# Charge and Polarity at the Edge of a Phage Head Closure Protein: A Minibinder Edited Step by Step

## The target and the starting design

The target is a phage head closure protein from Staphylococcaceae, possibly one domain of it. Proteins of this family help seal the DNA-filled head and join it to the tail.

Target sequence: MAYHFNTRIEIIEERESEGPEAGGTEQVVIAKPWADIKTMKGTEYDLWQLTANEQPIRFIIRYRKGINTTMEIRYDNKTYNIKSVANDDGKNETITLFASTVQ

The starting design is a minibinder of 79 residues, used here as the first baseline.

Starting binder sequence: GPHDDIEAFLANFSKKTLKMLLKVLKPLIKMVKKILKKVEKKKKKKDKKAKKIVINLENLLDELFYLKDKLKHVLKKQQ

Backbone model:
């Protein structure tokens, strides 16, 4: 087994509040999966530095449906925007969430 | 870290007890998967109640798999 799912993260969906509520949207934690976290390597980091002030991270979690790029990840008191979701090897075993936050 | 606490707790049990727990956990995971499939089959668009049940079952499955991995890891250490 190549992954160690030992870090708790939160997956957050922003939902429009039903009815005329203040703010108009609310954040809903839809999952608290155990994840393996892979930080970017130097070369990957350099490429991202050329395009944005973002801190990239990969979160690997066990397969589930319904995770998409409109969602966010809360980890270590930071909120990351999900940039892409990959079904690893297409096997429905793990998904990799490519995410970033603005520094 | 905090995730290591479950391994330390499990290490206090005998190999026999850990194997029994794993033997019970595997069919439990299988049953939750069957329930999830059944609920997903009945799920309609805009059915918020069914949507919440699916989410909760997926969260439960993740916790059960986490426990299974920890049990297997502790059993290997007791080899």
């Amino acid at each position: 087994m190549a992954y160690h799912f030992n870090t708790r993260i939160e997956i957050i969906e922003e939902r429009e509040s039903e009815g005329p509520e203040a703010g108009g949207t609310e954040q809903v934690v839809i999952a608290k999966p155990w994840a393996d976290i892979k930080t970017m390597k130097g070369t990957e980091y350099d490429l991202w530095q050329l395009t944005a002030n973002e801190q990239p991270i990969r979160f690997i979690i066990r397969y589930r449906k319904g995770i998409n790029t409109t969602m966010e990840i809360r980890y270590d008191n930071k909120t990351y925007n999900i940039k892409s979701v990959a079904n690893d090897d297409g096997k429905n075993e793990t998904i990799t969430l490519f995410a970033s936050t603005v520094q | 870290g905090p995730h290591d606490d479950i391994e330390a707790f499990l290490a206090n049990f005998s190999k026999k007890t850990l194997k029994m727990l794993l033997k019970v956990l595997k069919p439990l995971i299988k049953m939750v998967k069957k329930i999830l499939k059944k609920v997903e089959k009945k799920k309609k668009k805009k059915d918020k109640k069914a949507k919440k049940i699916v989410i909760n079952l997926e969260n439960l499955l993740d916790e059960l798999f986490y426990l299974k991995d920890k049990l297997k890891h502790v059993l290997k250490k007791q080899q």

The structures and the binding outcomes below are all computed from modeled complexes of target and binder; none is measured.

The binder sits on the target mainly through its third helix, with help from the loop at its N-terminus. The target surface there is rich in positive charge (R8, R15, R62, R64) and also offers the aromatic ring of W34 and exposed backbone along its strands. In the starting model, binder D62 and D69 form salt bridges with target R62, E63 pairs with R8, and K48 pairs with E18, one of the few acidic residues nearby. N59 hydrogen-bonds to the backbone of I30 and to R64, while F65 lies against R62 and Y66 against W34. In the loop, H3 hydrogen-bonds to the backbone of N6.

## Y66H

Y66 lies on helix 3 of the binder, where its ring rests against target W34. The edit replaces it with histidine, a smaller and more polar aromatic. Against the baseline, Y66H likely wins on binding, by a plain margin, and H66 is carried forward. The new side chain stays against W34 and adds a hydrogen bond to the backbone of F5. A plausible reason is that histidine keeps an aromatic face for W34 while also serving a polar backbone.

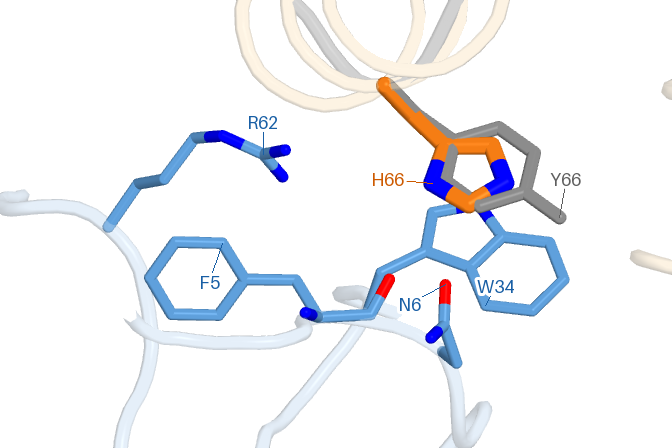
Close-up of Y66H, with the old side chain gray, the new one orange and target residues F5, N6, W34 and R62 blue. These views use one predicted model apiece and draw its polar contacts as dashes; the text goes by what most predictions agree on, which may be fewer bonds.

## E58K + F65N

Both positions are on helix 3. In the baseline, E58 rests on target R64 and forms a salt bridge with it, and F65 covers R62. The edits put a lysine at 58 and an asparagine at 65. Under E58K + F65N, the interface with the target is predicted to become much weaker, so the baseline stands. The model no longer places the binder dependably, and no new contacts can be read. Lysine would bring positive charge towards R64, which may be part of the problem, but the two edits are not separated.

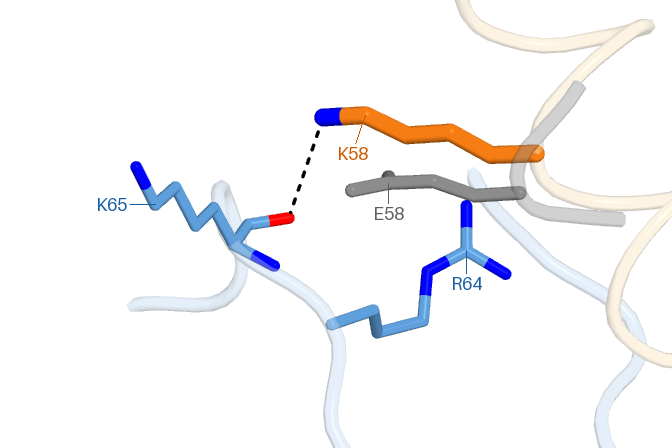
Close-up of E58K, with target residues R64 and K65.

## P2I + N59W + H66V

P2, in the N-terminal loop, has no steady contact with the target. N59 hydrogen-bonds to the backbone of I30 and to R64 and lies against A31; H66 holds the F5 backbone and W34. The edits make all three positions hydrophobic or largely so. The P2I + N59W + H66V variant's affinity probably sinks far below the baseline, and none of the edits is kept. The binder's placement is again uncertain. Valine cannot hydrogen-bond through its side chain as H66 does, which may contribute, though the shares of the three edits remain unknown.

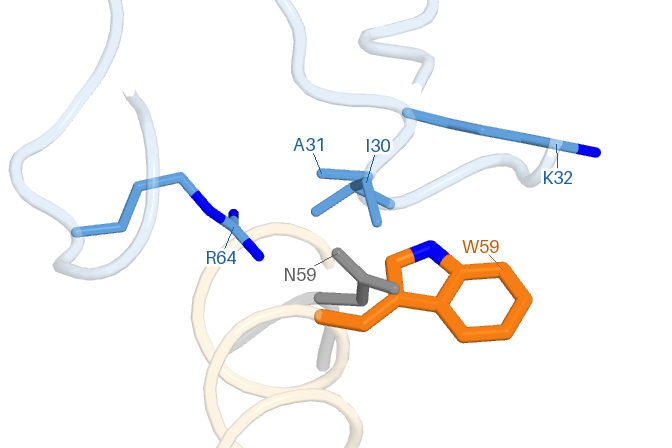
Close-up of N59W, with target residues I30, A31, K32 and R64.

## K51E

K51 is on helix 3 and makes no steady contact with the target. The edit reverses its charge. Introducing K51E into the binder is predicted to keep its affinity for the target about where it was, and the baseline retains K51. E51 does form a salt bridge with target R15. Nearby, K48 settles against E18 and I55 against I30, while N59 moves its hydrogen bond from the I30 backbone to that of K32 and leaves A31. The new ion pair may be offset by this rearrangement.

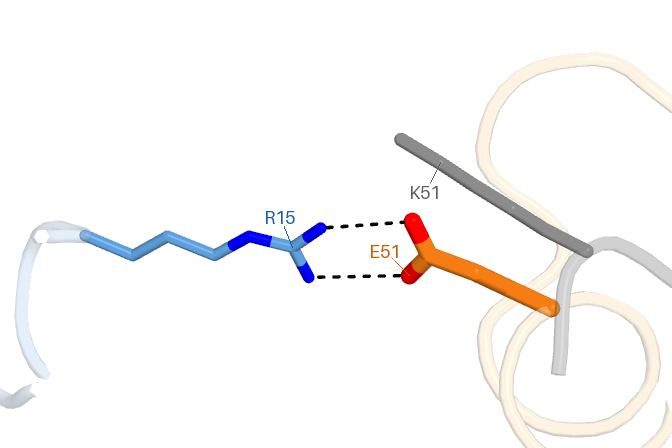
Close-up of K51E, with target residue R15.

## P2E + K51E + N59D

Here the K51E edit returns with two others. P2 and K51 have no steady target contacts in the baseline, whereas N59 bonds to the I30 backbone and R64 and touches A31. All three positions become acidic. What is modeled in this case is P2E + K51E + N59D, and it appears to enhance binding to the target plainly; all three edits join the baseline.

E2 forms a salt bridge with R8, shares a backbone-to-backbone hydrogen bond with it, and also lies against W34. E51 pairs with R15. D59 pairs with R64, hydrogen-bonds to the K32 backbone and touches A31 and K32. Binder D4, unedited, now meets N6 and W34. Added negative charge facing arginines is the likely reason. K51E alone left the prediction level, so the gain probably depends on E2, D59 or the combination.

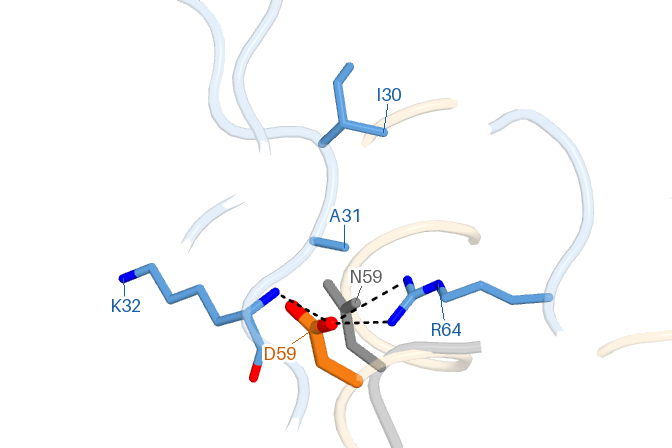
Close-up of N59D, with target residues I30, A31, K32 and R64.

## E2T + E51D + H66I

This variant edits three contacting residues: E2, bound to R8 and resting on W34; E51, paired with R15; and H66, at the F5 backbone and W34. Threonine, aspartate and isoleucine take their places. Binding-wise, the E2T + E51D + H66I variant is predicted to be badly impaired, and the baseline is unchanged. No reliable pose emerges to show new contacts. Threonine has no charge to offer R8, a possible factor among the three edits.

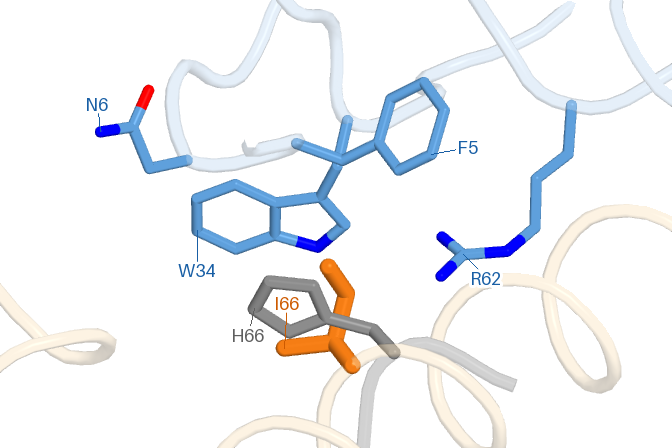
Close-up of H66I, with target residues F5, N6, W34 and R62.

## E2S + D62W

E2 again holds R8 and W34. D62, on helix 3, touches P33, hydrogen-bonds to the backbone of W34 and forms a salt bridge with R62. Serine replaces the first and tryptophan the second. Against the baseline, E2S + D62W likely loses on binding, and heavily; it is set aside. The binder cannot be placed with confidence. Neither new side chain carries a negative charge, so the loss of pairing with R8 and R62 is a reasonable explanation, without showing which matters more.

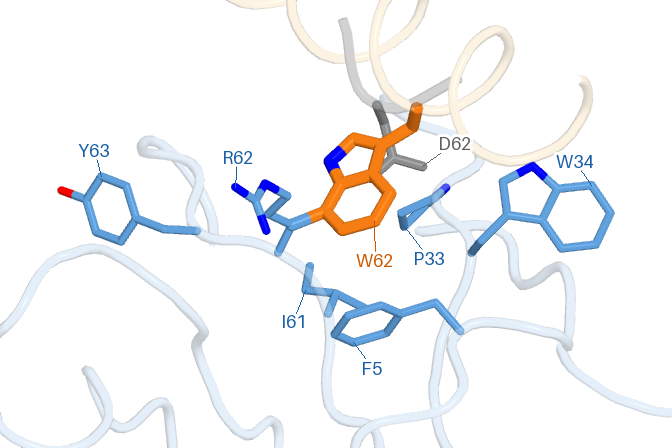
Close-up of D62W, with target residues F5, P33, W34, I61, R62 and Y63.

## E58S + F65K

In the current baseline E58 lies against R64 but no longer shows a salt bridge with it, and F65 covers R62. The edits introduce a small polar serine and a long, charged lysine. Under E58S + F65K, the interface with the target is predicted to become plainly stronger, and both edits are carried forward. S58 keeps only slight contact with R64, while K65 still lies along R62. The contacts do not explain the gain: one shrinks, and the other sets two positive residues side by side.

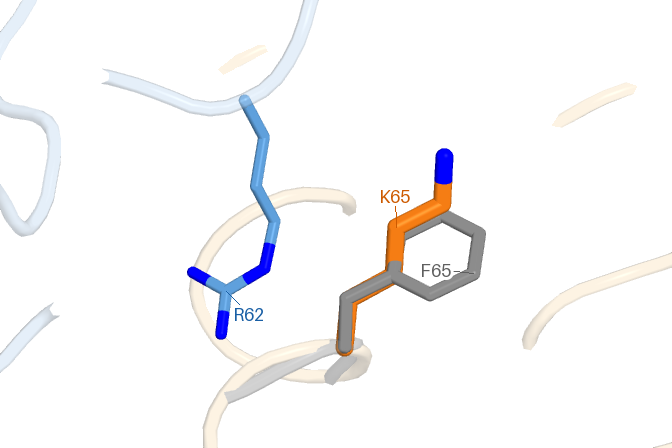
Close-up of F65K, with target residue R62.

## G1A + E51G + D69E

G1, at the binder's N-terminus, grazes R8 and D76. E51 pairs with R15, and D69, near the end of helix 3, pairs with R62. The edits are alanine, glycine and glutamate respectively. The G1A + E51G + D69E variant's affinity probably sinks far below the baseline, which stays as it was. A1 now rests on Y75, G51 touches nothing steadily, and E69 preserves the salt bridge with R62. Losing the R15 pair hardly seems enough to explain so large a drop, since gaining it through K51E alone made no clear difference; the contacts leave the rest unexplained.

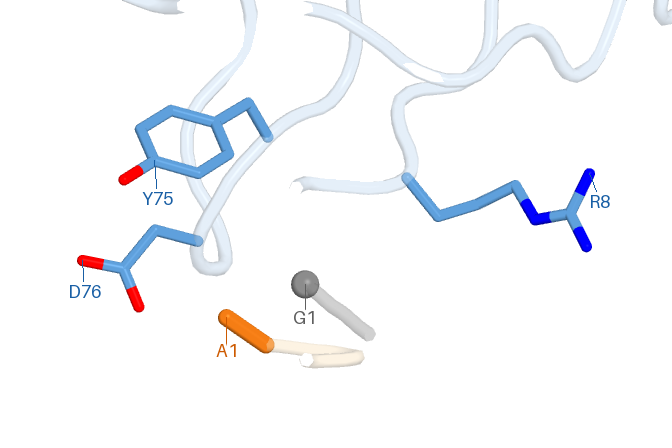
Close-up of G1A, with target residues R8, Y75 and D76.

## H3N + D4E + K19R

H3 lightly touches N6, T7 and W34. D4 shares a backbone-to-backbone hydrogen bond with N6 and lies against N6 and W34. K19, on helix 2, has no steady contact. Introducing H3N + D4E + K19R into the binder is predicted to keep its affinity for the target about level, and the baseline is retained. N3 hydrogen-bonds to N6, both side chain and backbone, and rests on N6 and W34, while E4 loses its contacts and R19 gains none. The polar contacts of N3 may make up for those lost at D4.

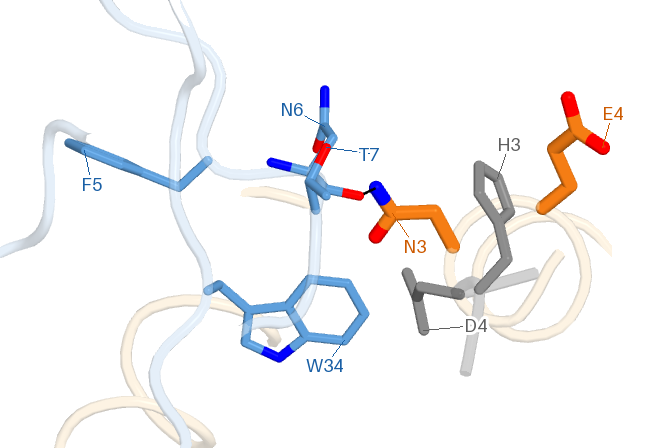
Close-up of H3N and D4E, with the old binder laid onto the new pose and target residues F5, N6, T7 and W34.

## D59T

This single edit tests D59, which pairs with R64, hydrogen-bonds to the K32 backbone and touches A31 and K32. Threonine is polar but uncharged. What is modeled in this case is D59T, and it appears to impair binding to the target severely, so D59 stays. T59 retains only a faint contact with K32. H66 shifts to touch F5 and R62 and hydrogen-bonds to R62, without rescuing the prediction. The missing negative charge opposite R64 is the likeliest cause.

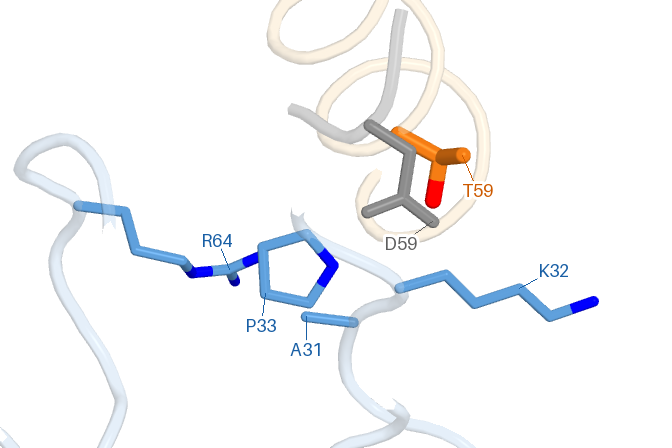
Close-up of D59T, with target residues A31, K32, P33 and R64.

## D4M + D62N + K65S

D4 meets N6 and W34; D62 holds P33, the W34 backbone and R62; K65 lies on R62. The edits are methionine, asparagine and serine. Binding-wise, the D4M + D62N + K65S variant is predicted to be plainly impaired, and the baseline stands. M4 has no steady contact. N62 keeps P33 and the W34 backbone but forms no salt bridge, and S65 still touches R62. The lost charge pair at 62 may weigh in, though the loop contacts disappear as well.

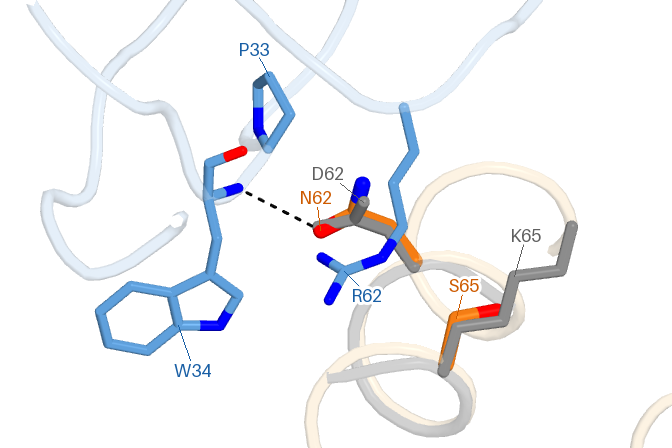
Close-up of D62N and K65S, with target residues P33, W34 and R62.

## E2Y + E51K + H66A

E2 serves R8 and W34, E51 serves R15, and H66 serves the F5 backbone and W34. Tyrosine, lysine and alanine replace them. Against the baseline, E2Y + E51K + H66A likely loses on binding by a wide margin, and nothing is carried forward. The new pose is not dependable. Alanine offers neither an aromatic ring nor a side-chain hydrogen bond at 66, one possible cause that this combination cannot isolate.

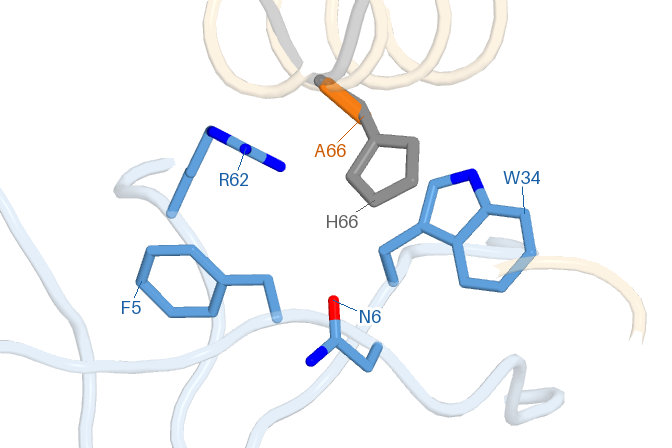
Close-up of H66A, with the variant laid onto the earlier design's pose and target residues F5, N6, W34 and R62.

## E63D

E63, on helix 3, forms a salt bridge with R8, hydrogen-bonds to W34 and rests against it. Aspartate keeps the charge on a shorter side chain. Under E63D, the interface with the target is predicted to become neither stronger nor weaker, and the baseline keeps E63. D63 retains the salt bridge and the hydrogen bond but gives up the packing against W34. The preserved charge probably accounts for the level result.

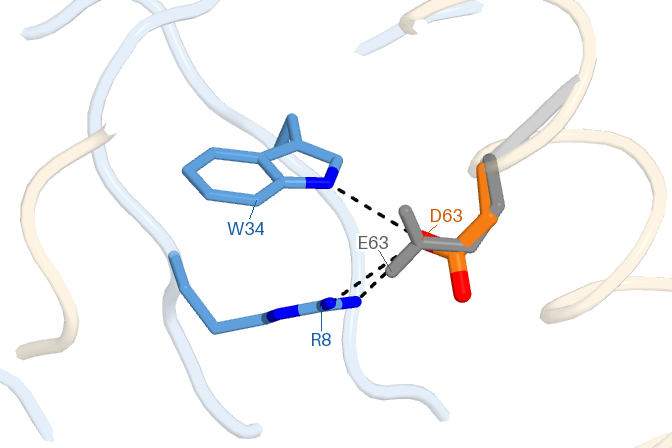
Close-up of E63D, with target residues R8 and W34.

## D62V

D62 is now edited alone. It touches P33, hydrogen-bonds to the W34 backbone and pairs with R62; valine is hydrophobic and uncharged. The D62V variant's affinity probably sinks far below the baseline, and D62 is retained. The binder has no trustworthy placement in this model. Valine's side chain can supply neither the salt bridge nor the hydrogen bond, which likely explains the loss.

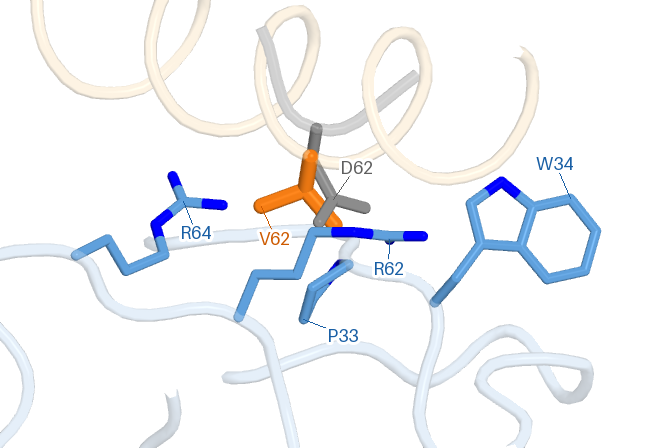
Close-up of D62V, with the variant laid onto the earlier design's pose and target residues P33, W34, R62 and R64.

## D59T + D62E + K65D

D59 serves R64 and the K32 backbone, D62 serves R62 and the W34 backbone, and K65 lies along R62. Threonine, glutamate and aspartate replace them. Introducing D59T + D62E + K65D into the binder is predicted to lower its affinity for the target plainly, so the baseline holds. T59 has no steady contact, and D65 only grazes R62. E62 keeps all the contacts of D62 and also touches W34, while H66 reaches R62. The loss of charge at 59 is the likeliest culprit, in keeping with D59T alone.

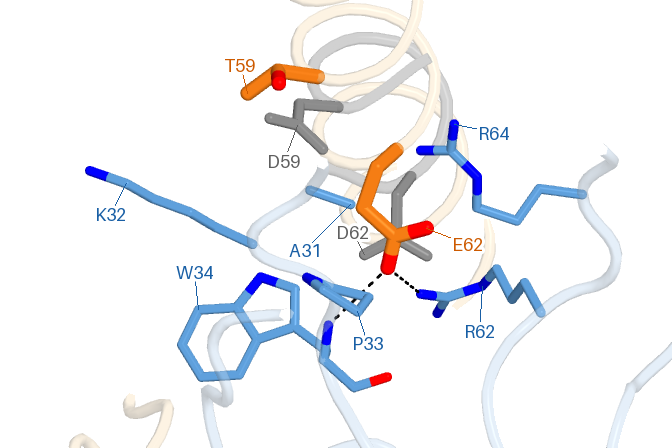
Close-up of D62E and D59T, with target residues A31, K32, P33, W34, R62 and R64.

## E2A + E40Q + D62F

E2 holds R8 and W34, E40 on helix 2 makes only slight contact with target K65, and D62 holds P33, W34 and R62. The edits are alanine, glutamine and phenylalanine. What is modeled in this case is E2A + E40Q + D62F, and it appears to impair binding to the target greatly; the baseline is unchanged. No firm pose is available. All three edits remove negative charge from a binder facing a basic surface, a likely reason for the loss, with D62F suspect because D62V fails alone.

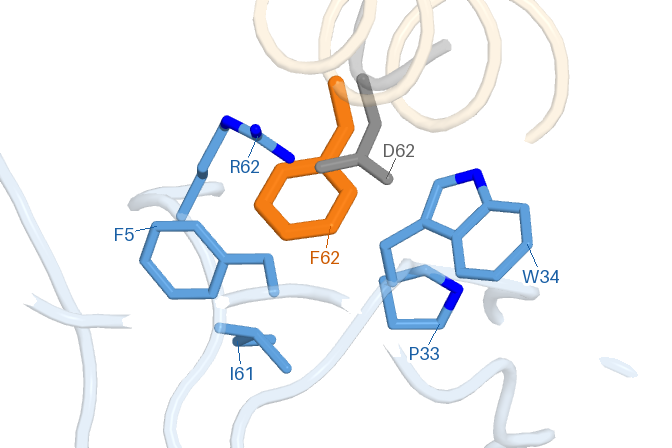
Close-up of D62F, with the variant laid onto the earlier design's pose and target residues F5, P33, W34, I61 and R62.

## The final design

The best design is the one reached with E58S + F65K. Relative to the start it carries P2E, K51E, E58S, N59D, F65K and Y66H, and its predicted binding is far better.

Final binder sequence: GEHDDIEAFLANFSKKTLKMLLKVLKPLIKMVKKILKKVEKKKKKKDKKAEKIVINLSDLLDELKHLKDKLKHVLKKQQ

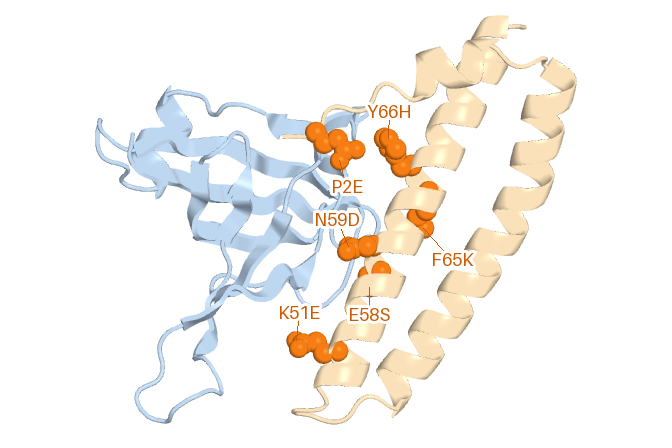
The whole final complex, with the target pale blue, the binder pale orange and the side chains that differ from the start shown as orange spheres.

## What this target wants from a binder

The predictions favor a binder that meets this basic surface with well-placed acids. The clearest cases are positions 59 and 62 on helix 3. Aspartate at 59 faces R64 and the K32 backbone, and threonine there is costly even alone. Aspartate at 62 faces R62 and the W34 backbone, and valine there is just as damaging. Tryptophan, phenylalanine and asparagine at 62 appear only in losing combinations; glutamate does too, but it keeps the contacts, so it is not clearly at fault. At 63 an acid for R8 suffices, with glutamate and aspartate predicted to be equivalent.

Position 66 favors histidine, which is aromatic enough for W34 and polar enough for the F5 backbone. It outranks tyrosine directly, while valine, isoleucine and alanine fail only alongside other edits.

Other lessons are less certain. Glutamate at 2 gives R8 a partner, and every replacement tried there loses, but always in company. Glutamate at 51 reaches R15 yet brings no clear gain alone. In the loop, contact with N6 can apparently come from residue 3 or residue 4. Serine at 58 and lysine at 65 are favored as a pair, for reasons the contacts do not reveal; lysine at 58 is best avoided, with the caveat that it was tried only beside F65N.

Above all, the predictions advise against trading the acids at 59 and 62 for uncharged side chains, and against assuming that a new salt bridge at the rim will improve binding by itself.